# Side-chain replacements in a nanobody against a DUF4258 protein

The starting design was a 124-residue nanobody modelled against a DUF4258 domain-containing protein from Methanosarcinales, possibly a single domain of it. Its three binding loops, CDR1 to CDR3, lay across a helix and neighboring strands of the target.

Target sequence: MWKADIEHAIIHGEIIEEYEEDKPYPSCLIYGKDKKGDPIHIVCAFSSTIRVITIYHPDENKWIEYKRRK

Starting nanobody: QVQLVESVGGLVQPGDSLRLSCAASGPTSSYRTMAWFRQVPGKEREFVSHILIFDGTKYADSVEGRFTISRDSAKRTVYLQMNTLAPEDTAAYYCAAVGGLLLDYRPESDYASWGQGTLVTVSS

Residues are numbered sequentially along each chain, without an antibody scheme. In CDR1, R32 formed a salt bridge with target E18. In CDR2, I53 and F54 covered the strands around target F46. CDR3 hydrogen-bonded to the target backbone through G100 and L101, and set the L101 side chain in a hydrophobic patch between helix and strands.

All structures and binding effects described here, however plausible, were computed rather than measured. Each candidate was built on and compared with the baseline, the best design up to that point.

## G56R

G56 in CDR2 had no lasting contact with the target. With arginine there, the modelled interface improved greatly, and this candidate became the baseline.

R56 lay against target F46 and hydrogen-bonded to the backbone of target F46, S47 and S48. Arginine is long and carries several hydrogen-bond donors, so it probably reached carbonyls that glycine had left unused.

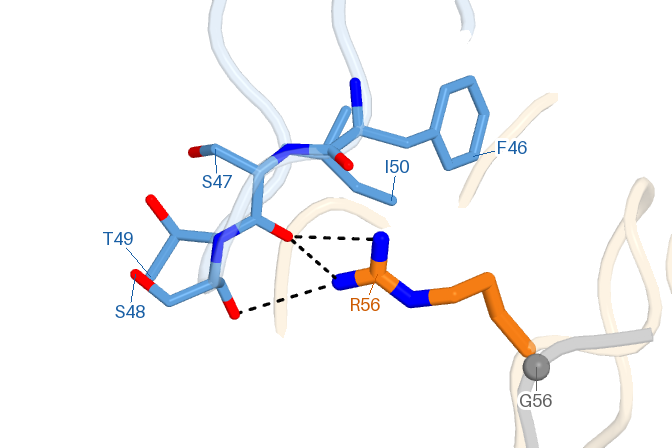
G56R beside target F46, S47 and S48, with the old residue in gray, the new side chain in orange and target residues in blue. Dashes in these pictures mark polar contacts in a single prediction; a bond that most other predictions lack is treated as absent in the text.

## L52R

L52 in CDR2 only grazed target I50. Arginine at this position was predicted to be very harmful, and leucine stayed.

The candidate could not be placed reliably on the target, so there were no contacts to interpret. A long, charged side chain may have fitted poorly beside the hydrophobic patch.

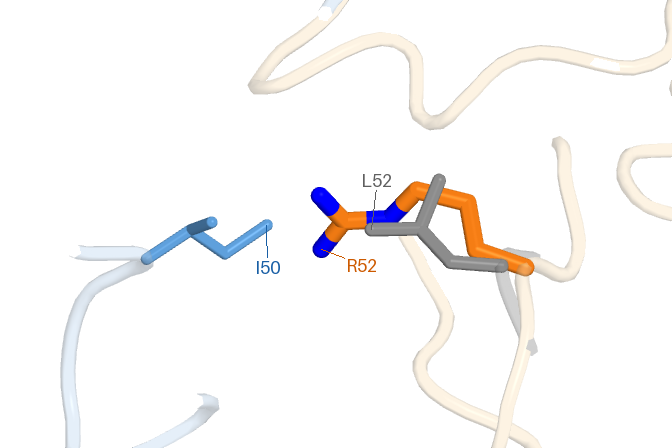
L52R near target I50.

## G99S

G99 in CDR3 made light contact with target I11, G13 and I15. Serine was predicted to be harmless but offered no clear gain, so the baseline was unchanged.

S99 hydrogen-bonded to the backbone of target H12 and G13. Such bonds replace bonds to water, which may explain why they added so little.

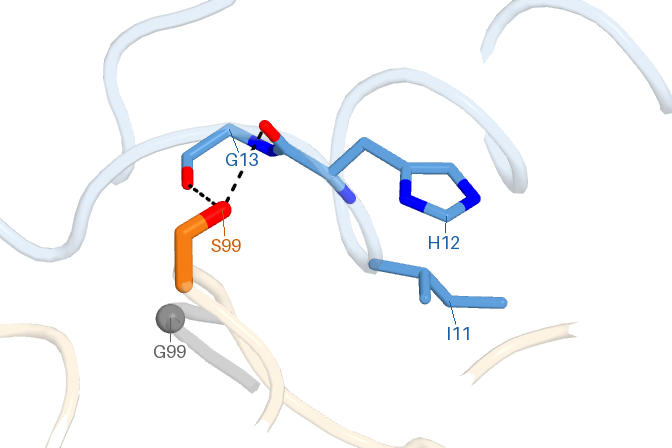
G99S beside target I11, H12 and G13.

## L103W

L103 in CDR3 rested on target I10 and I50. Replacement by tryptophan was computed to be unfavorable and was dropped.

W103 touched target W2, E7, I11 and I50, while binder R106 lost its contact with target I11. The large ring reached farther, but perhaps at the cost of disturbing its own loop.

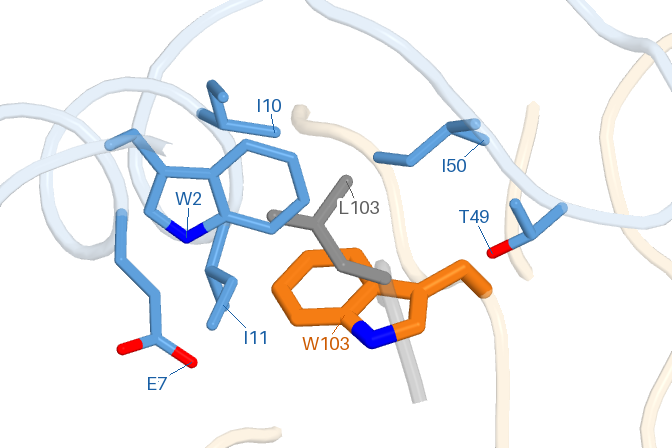
L103W among target W2, E7, I10, I11 and I50.

## S29N and R56S

S29 in CDR1 lay against target E14, and R56 bonded to the target backbone from F46 to S48. With both replaced, the candidate was less likely to bind, by the model, and was set aside.

N29 gained a hydrogen bond to target E14, but S56 made no consistent contact. Losing arginine's reach was the likelier cause, given the G56R result, although this pair did not separate the two effects.

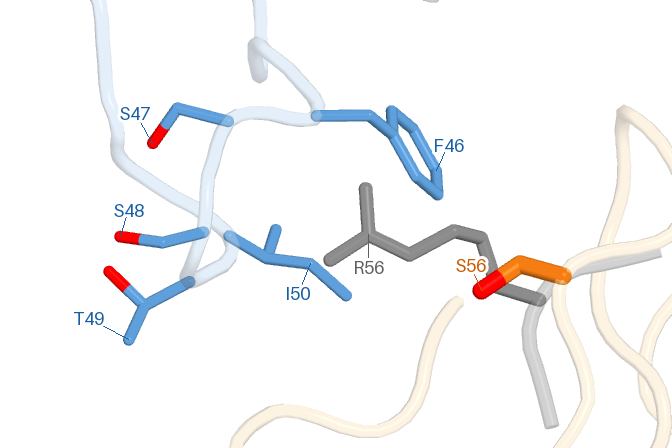
R56S beside target F46, S47 and S48.

## G100F

G100 in CDR3 shared a backbone hydrogen bond with target I11. Phenylalanine there was computed to be highly unfavorable, and glycine was retained.

No dependable bound arrangement emerged. Glycine lets two backbones approach closely and permits unusual turns, and a bulky ring could have prevented either.

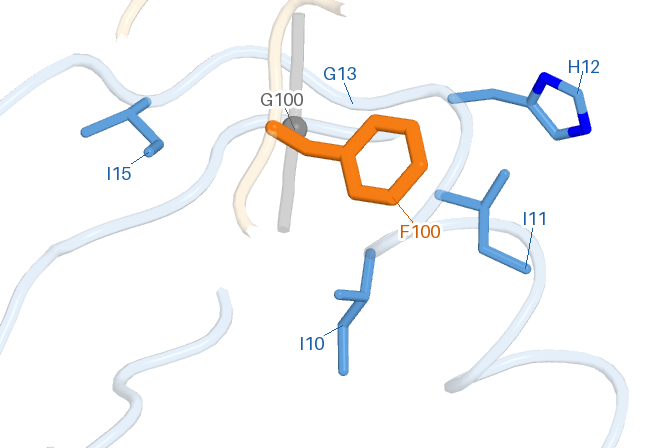
G100F near target I10, I11, H12, G13 and I15.

## G100E and L103T

This candidate put glutamate at G100, which bonded to target I11, and threonine at L103, which covered target I10 and I50. The pair was predicted to be very harmful and was discarded.

Again the nanobody's position was uncertain. Crowding at position 100 would fit both this result and G100F, but the smaller, more polar threonine may also have contributed.

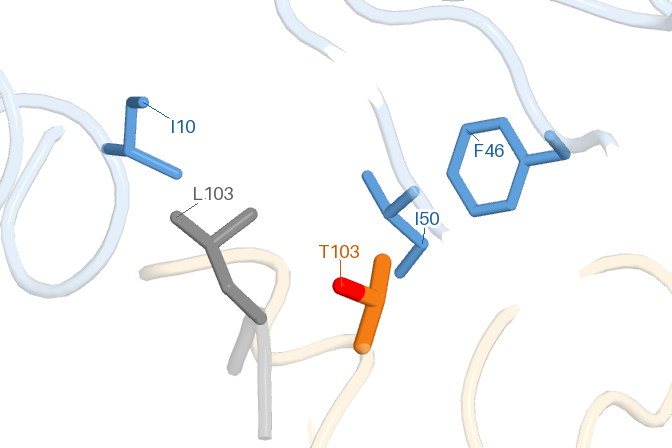
L103T near target I10, F46 and I50, with the candidate superimposed on the earlier design's pose.

## L102I

L102 in CDR3 leaned on target I11. When it became isoleucine, the modelled interface improved, and the replacement joined G56R in the baseline.

I102 only brushed target I11 and I50, so the contacts did not explain the gain. Isoleucine branches closer to the backbone and may have steadied the loop.

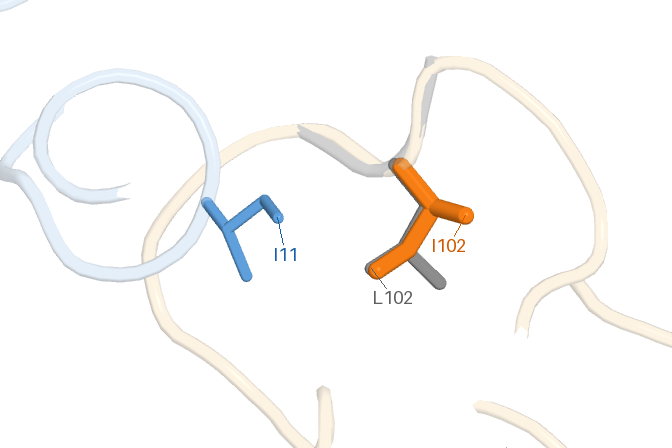
L102I beside target I11.

## L101G

L101 in CDR3 nestled among target I15, I30, C44 and F46, and its backbone bonded to target I10. With glycine in its place, the modelled interface deteriorated sharply, so leucine was kept.

G101 merely skimmed target I11, G13 and I15. The nanobody shifted, and its R56 lost hydrogen bonds to target F46 and S47. The leucine appeared to be a hydrophobic anchor that also held other loops in position.

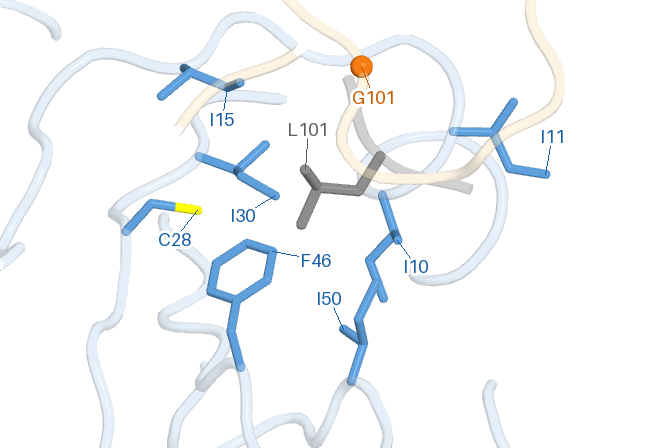
L101G at the patch formed by target I10, I15, I30, F46 and I50.

## F54I

F54 in CDR2 spread over target E18, E20, P26, S27 and F46. Isoleucine made the candidate far less likely to bind, by the model, and was not adopted.

The nanobody moved, leaving I54 in faint contact with target S47 and S48, while binder I53 lost target I15 and C28. A short, branched side chain probably could not reproduce the broad face of the ring.

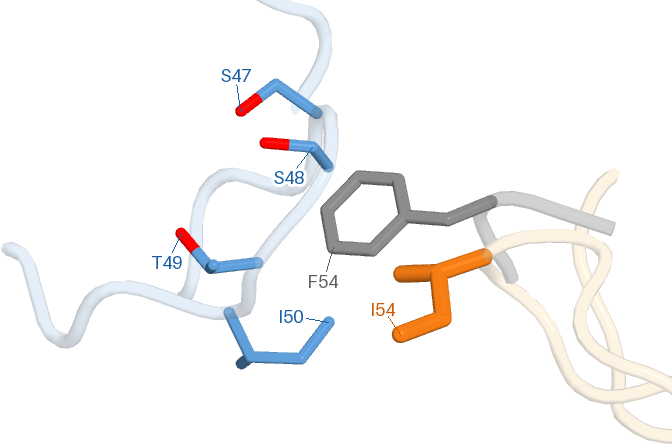
F54I near target S47 to I50, with the earlier nanobody superimposed on the new pose.

## F54Y

The same F54, lying between target E20, P26 and F46, was next changed to tyrosine. This was predicted to be harmful, though less so than isoleucine, and phenylalanine remained.

Y54 kept most of the ring's contacts and hydrogen-bonded to the backbone of target Y19, E20 and S27. However, binder R56 lost its bonds to target F46 and S48. Accommodating the hydroxyl may have pulled CDR2 out of a better fit.

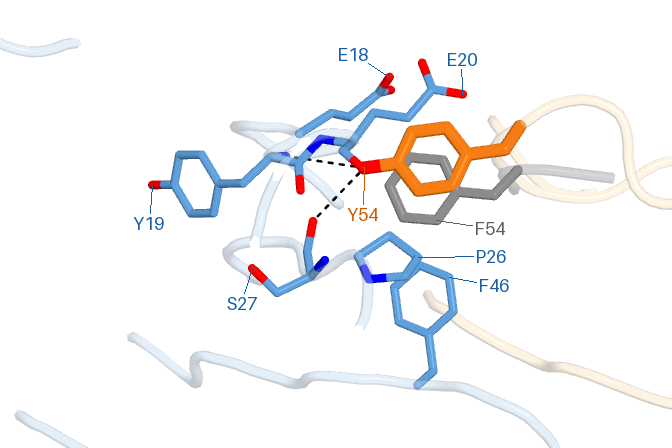
F54Y among target E18, Y19, E20, P26, S27 and F46.

## S29N and R32K

In CDR1, S29 touched target E14, while R32 lay on target I15 and paired with target E18. Together these replacements were predicted to be harmless, with no advantage, and the baseline stood.

K32 preserved both the packing and the salt bridge, suggesting that either positive side chain could serve. N29 again added a hydrogen bond to target E14, without evident benefit.

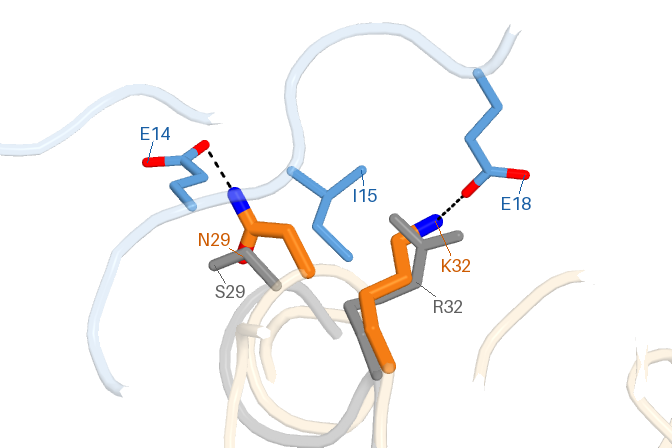
R32K and S29N beside target E14, I15 and E18.

## V98E

V98 in CDR3 sat against target I11 and H12. Glutamate was computed to be strongly unfavorable and was rejected.

E98 scarcely reached target I11, which also lost its backbone bond to binder G100 and its contact with binder D110. A charge beside this hydrophobic helix residue probably unsettled the surrounding loop.

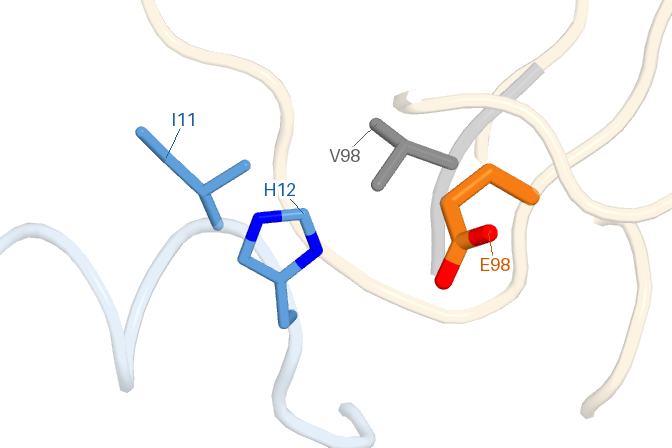
V98E beside target I11 and H12.

## I53L and D104N

I53 in CDR2 fitted against target I15, C28 and F46, whereas D104 in CDR3 had no regular partner on the target. By the model, replacing both made binding much less likely, and neither change was kept.

No trustworthy pose was found. Leucine's different branching might have spoiled the packing, or losing the aspartate charge might have altered CDR3. The pair could not distinguish these explanations.

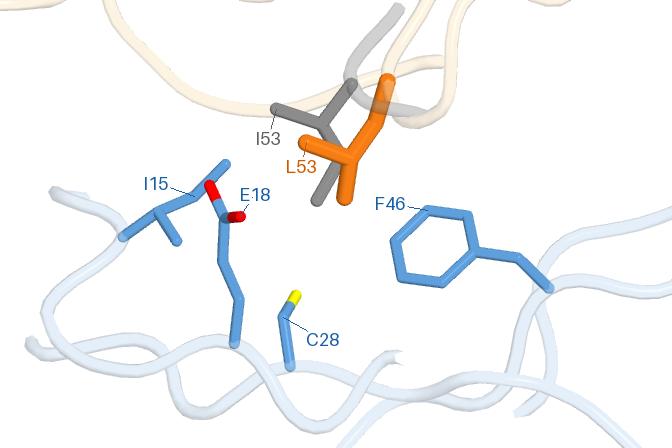
I53L near target I15, E18, C28 and F46.

## G99S and D104N

These replacements both lay in CDR3, where G99 lightly touched target I11, G13 and I15 and D104 made no stable target contact. The modelled interface deteriorated greatly, leaving the baseline as it was.

S99 bonded to the backbone of target G13, N104 still had no steady partner there, and binder V98 lost target H12. Because G99S alone had been harmless on an earlier baseline, suspicion fell on D104N. The contacts hardly explained so large an effect, but aspartate may have supported the loop's shape.

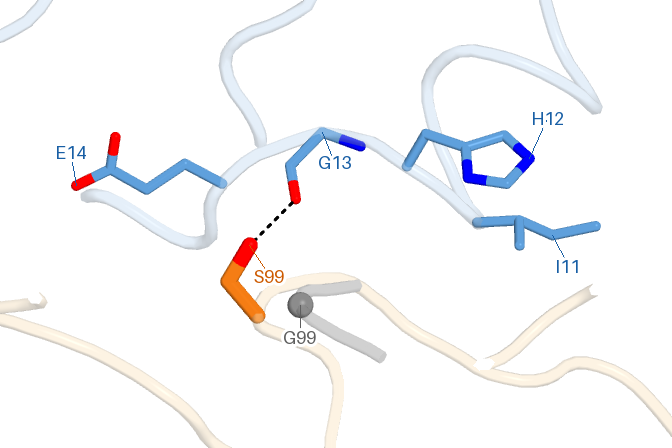
G99S beside target I11, H12, G13 and E14.

## G99S and Y105D

Serine again replaced the lightly contacting G99, now alongside aspartate at Y105, a CDR3 residue with no persistent target contact. The combination was predicted to be helpful and became the baseline.

S99 bonded to the backbone of target H12 and G13, while D105 made no lasting contact. Those same bonds had brought no gain earlier, so Y105D may have acted indirectly, alone or in concert with serine. It was never tried by itself.

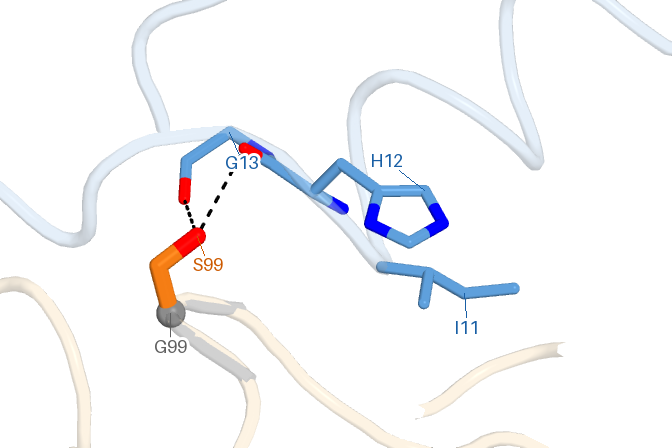
G99S with target I11, H12 and G13.

## The resulting design and what the target favors

The best design overall carried G56R, G99S, L102I and Y105D. Its interface was modelled with confidence, and it was predicted to be far more likely to bind than the starting nanobody.

Final nanobody: QVQLVESVGGLVQPGDSLRLSCAASGPTSSYRTMAWFRQVPGKEREFVSHILIFDRTKYADSVEGRFTISRDSAKRTVYLQMNTLAPEDTAAYYCAAVSGLILDDRPESDYASWGQGTLVTVSS

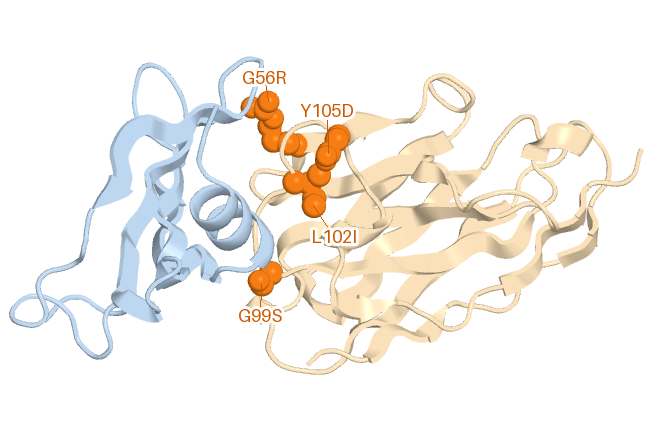
The final complex, with the target in pale blue, the nanobody in pale orange and the side chains that differ from the start as orange spheres.

The predictions favored a hydrophobic center. Binder L101 filled the patch around target I15, I30, C44 and F46, with I53 alongside and a plain phenyl ring at 54 over target P26 and F46. At the rim they favored arginine at 56, the largest single gain, reaching the backbone of target F46 and S47. Either arginine or lysine at binder position 32 appeared able to pair with target E18.

Along the target helix, the predictions favored a CDR3 with glycine at 100 and moderately sized aliphatic residues: V98, I102 and L103. They also favored S99 together with D105 and, less directly, keeping D104.

They argued against arginine at binder position 52, glutamate at 98, bulk at 100 or 103, removing the side chain at 101, and either removing or hydroxylating the ring at 54. Extra hydrogen bonds did not reliably improve predicted binding, so each is best weighed against the contacts it might displace.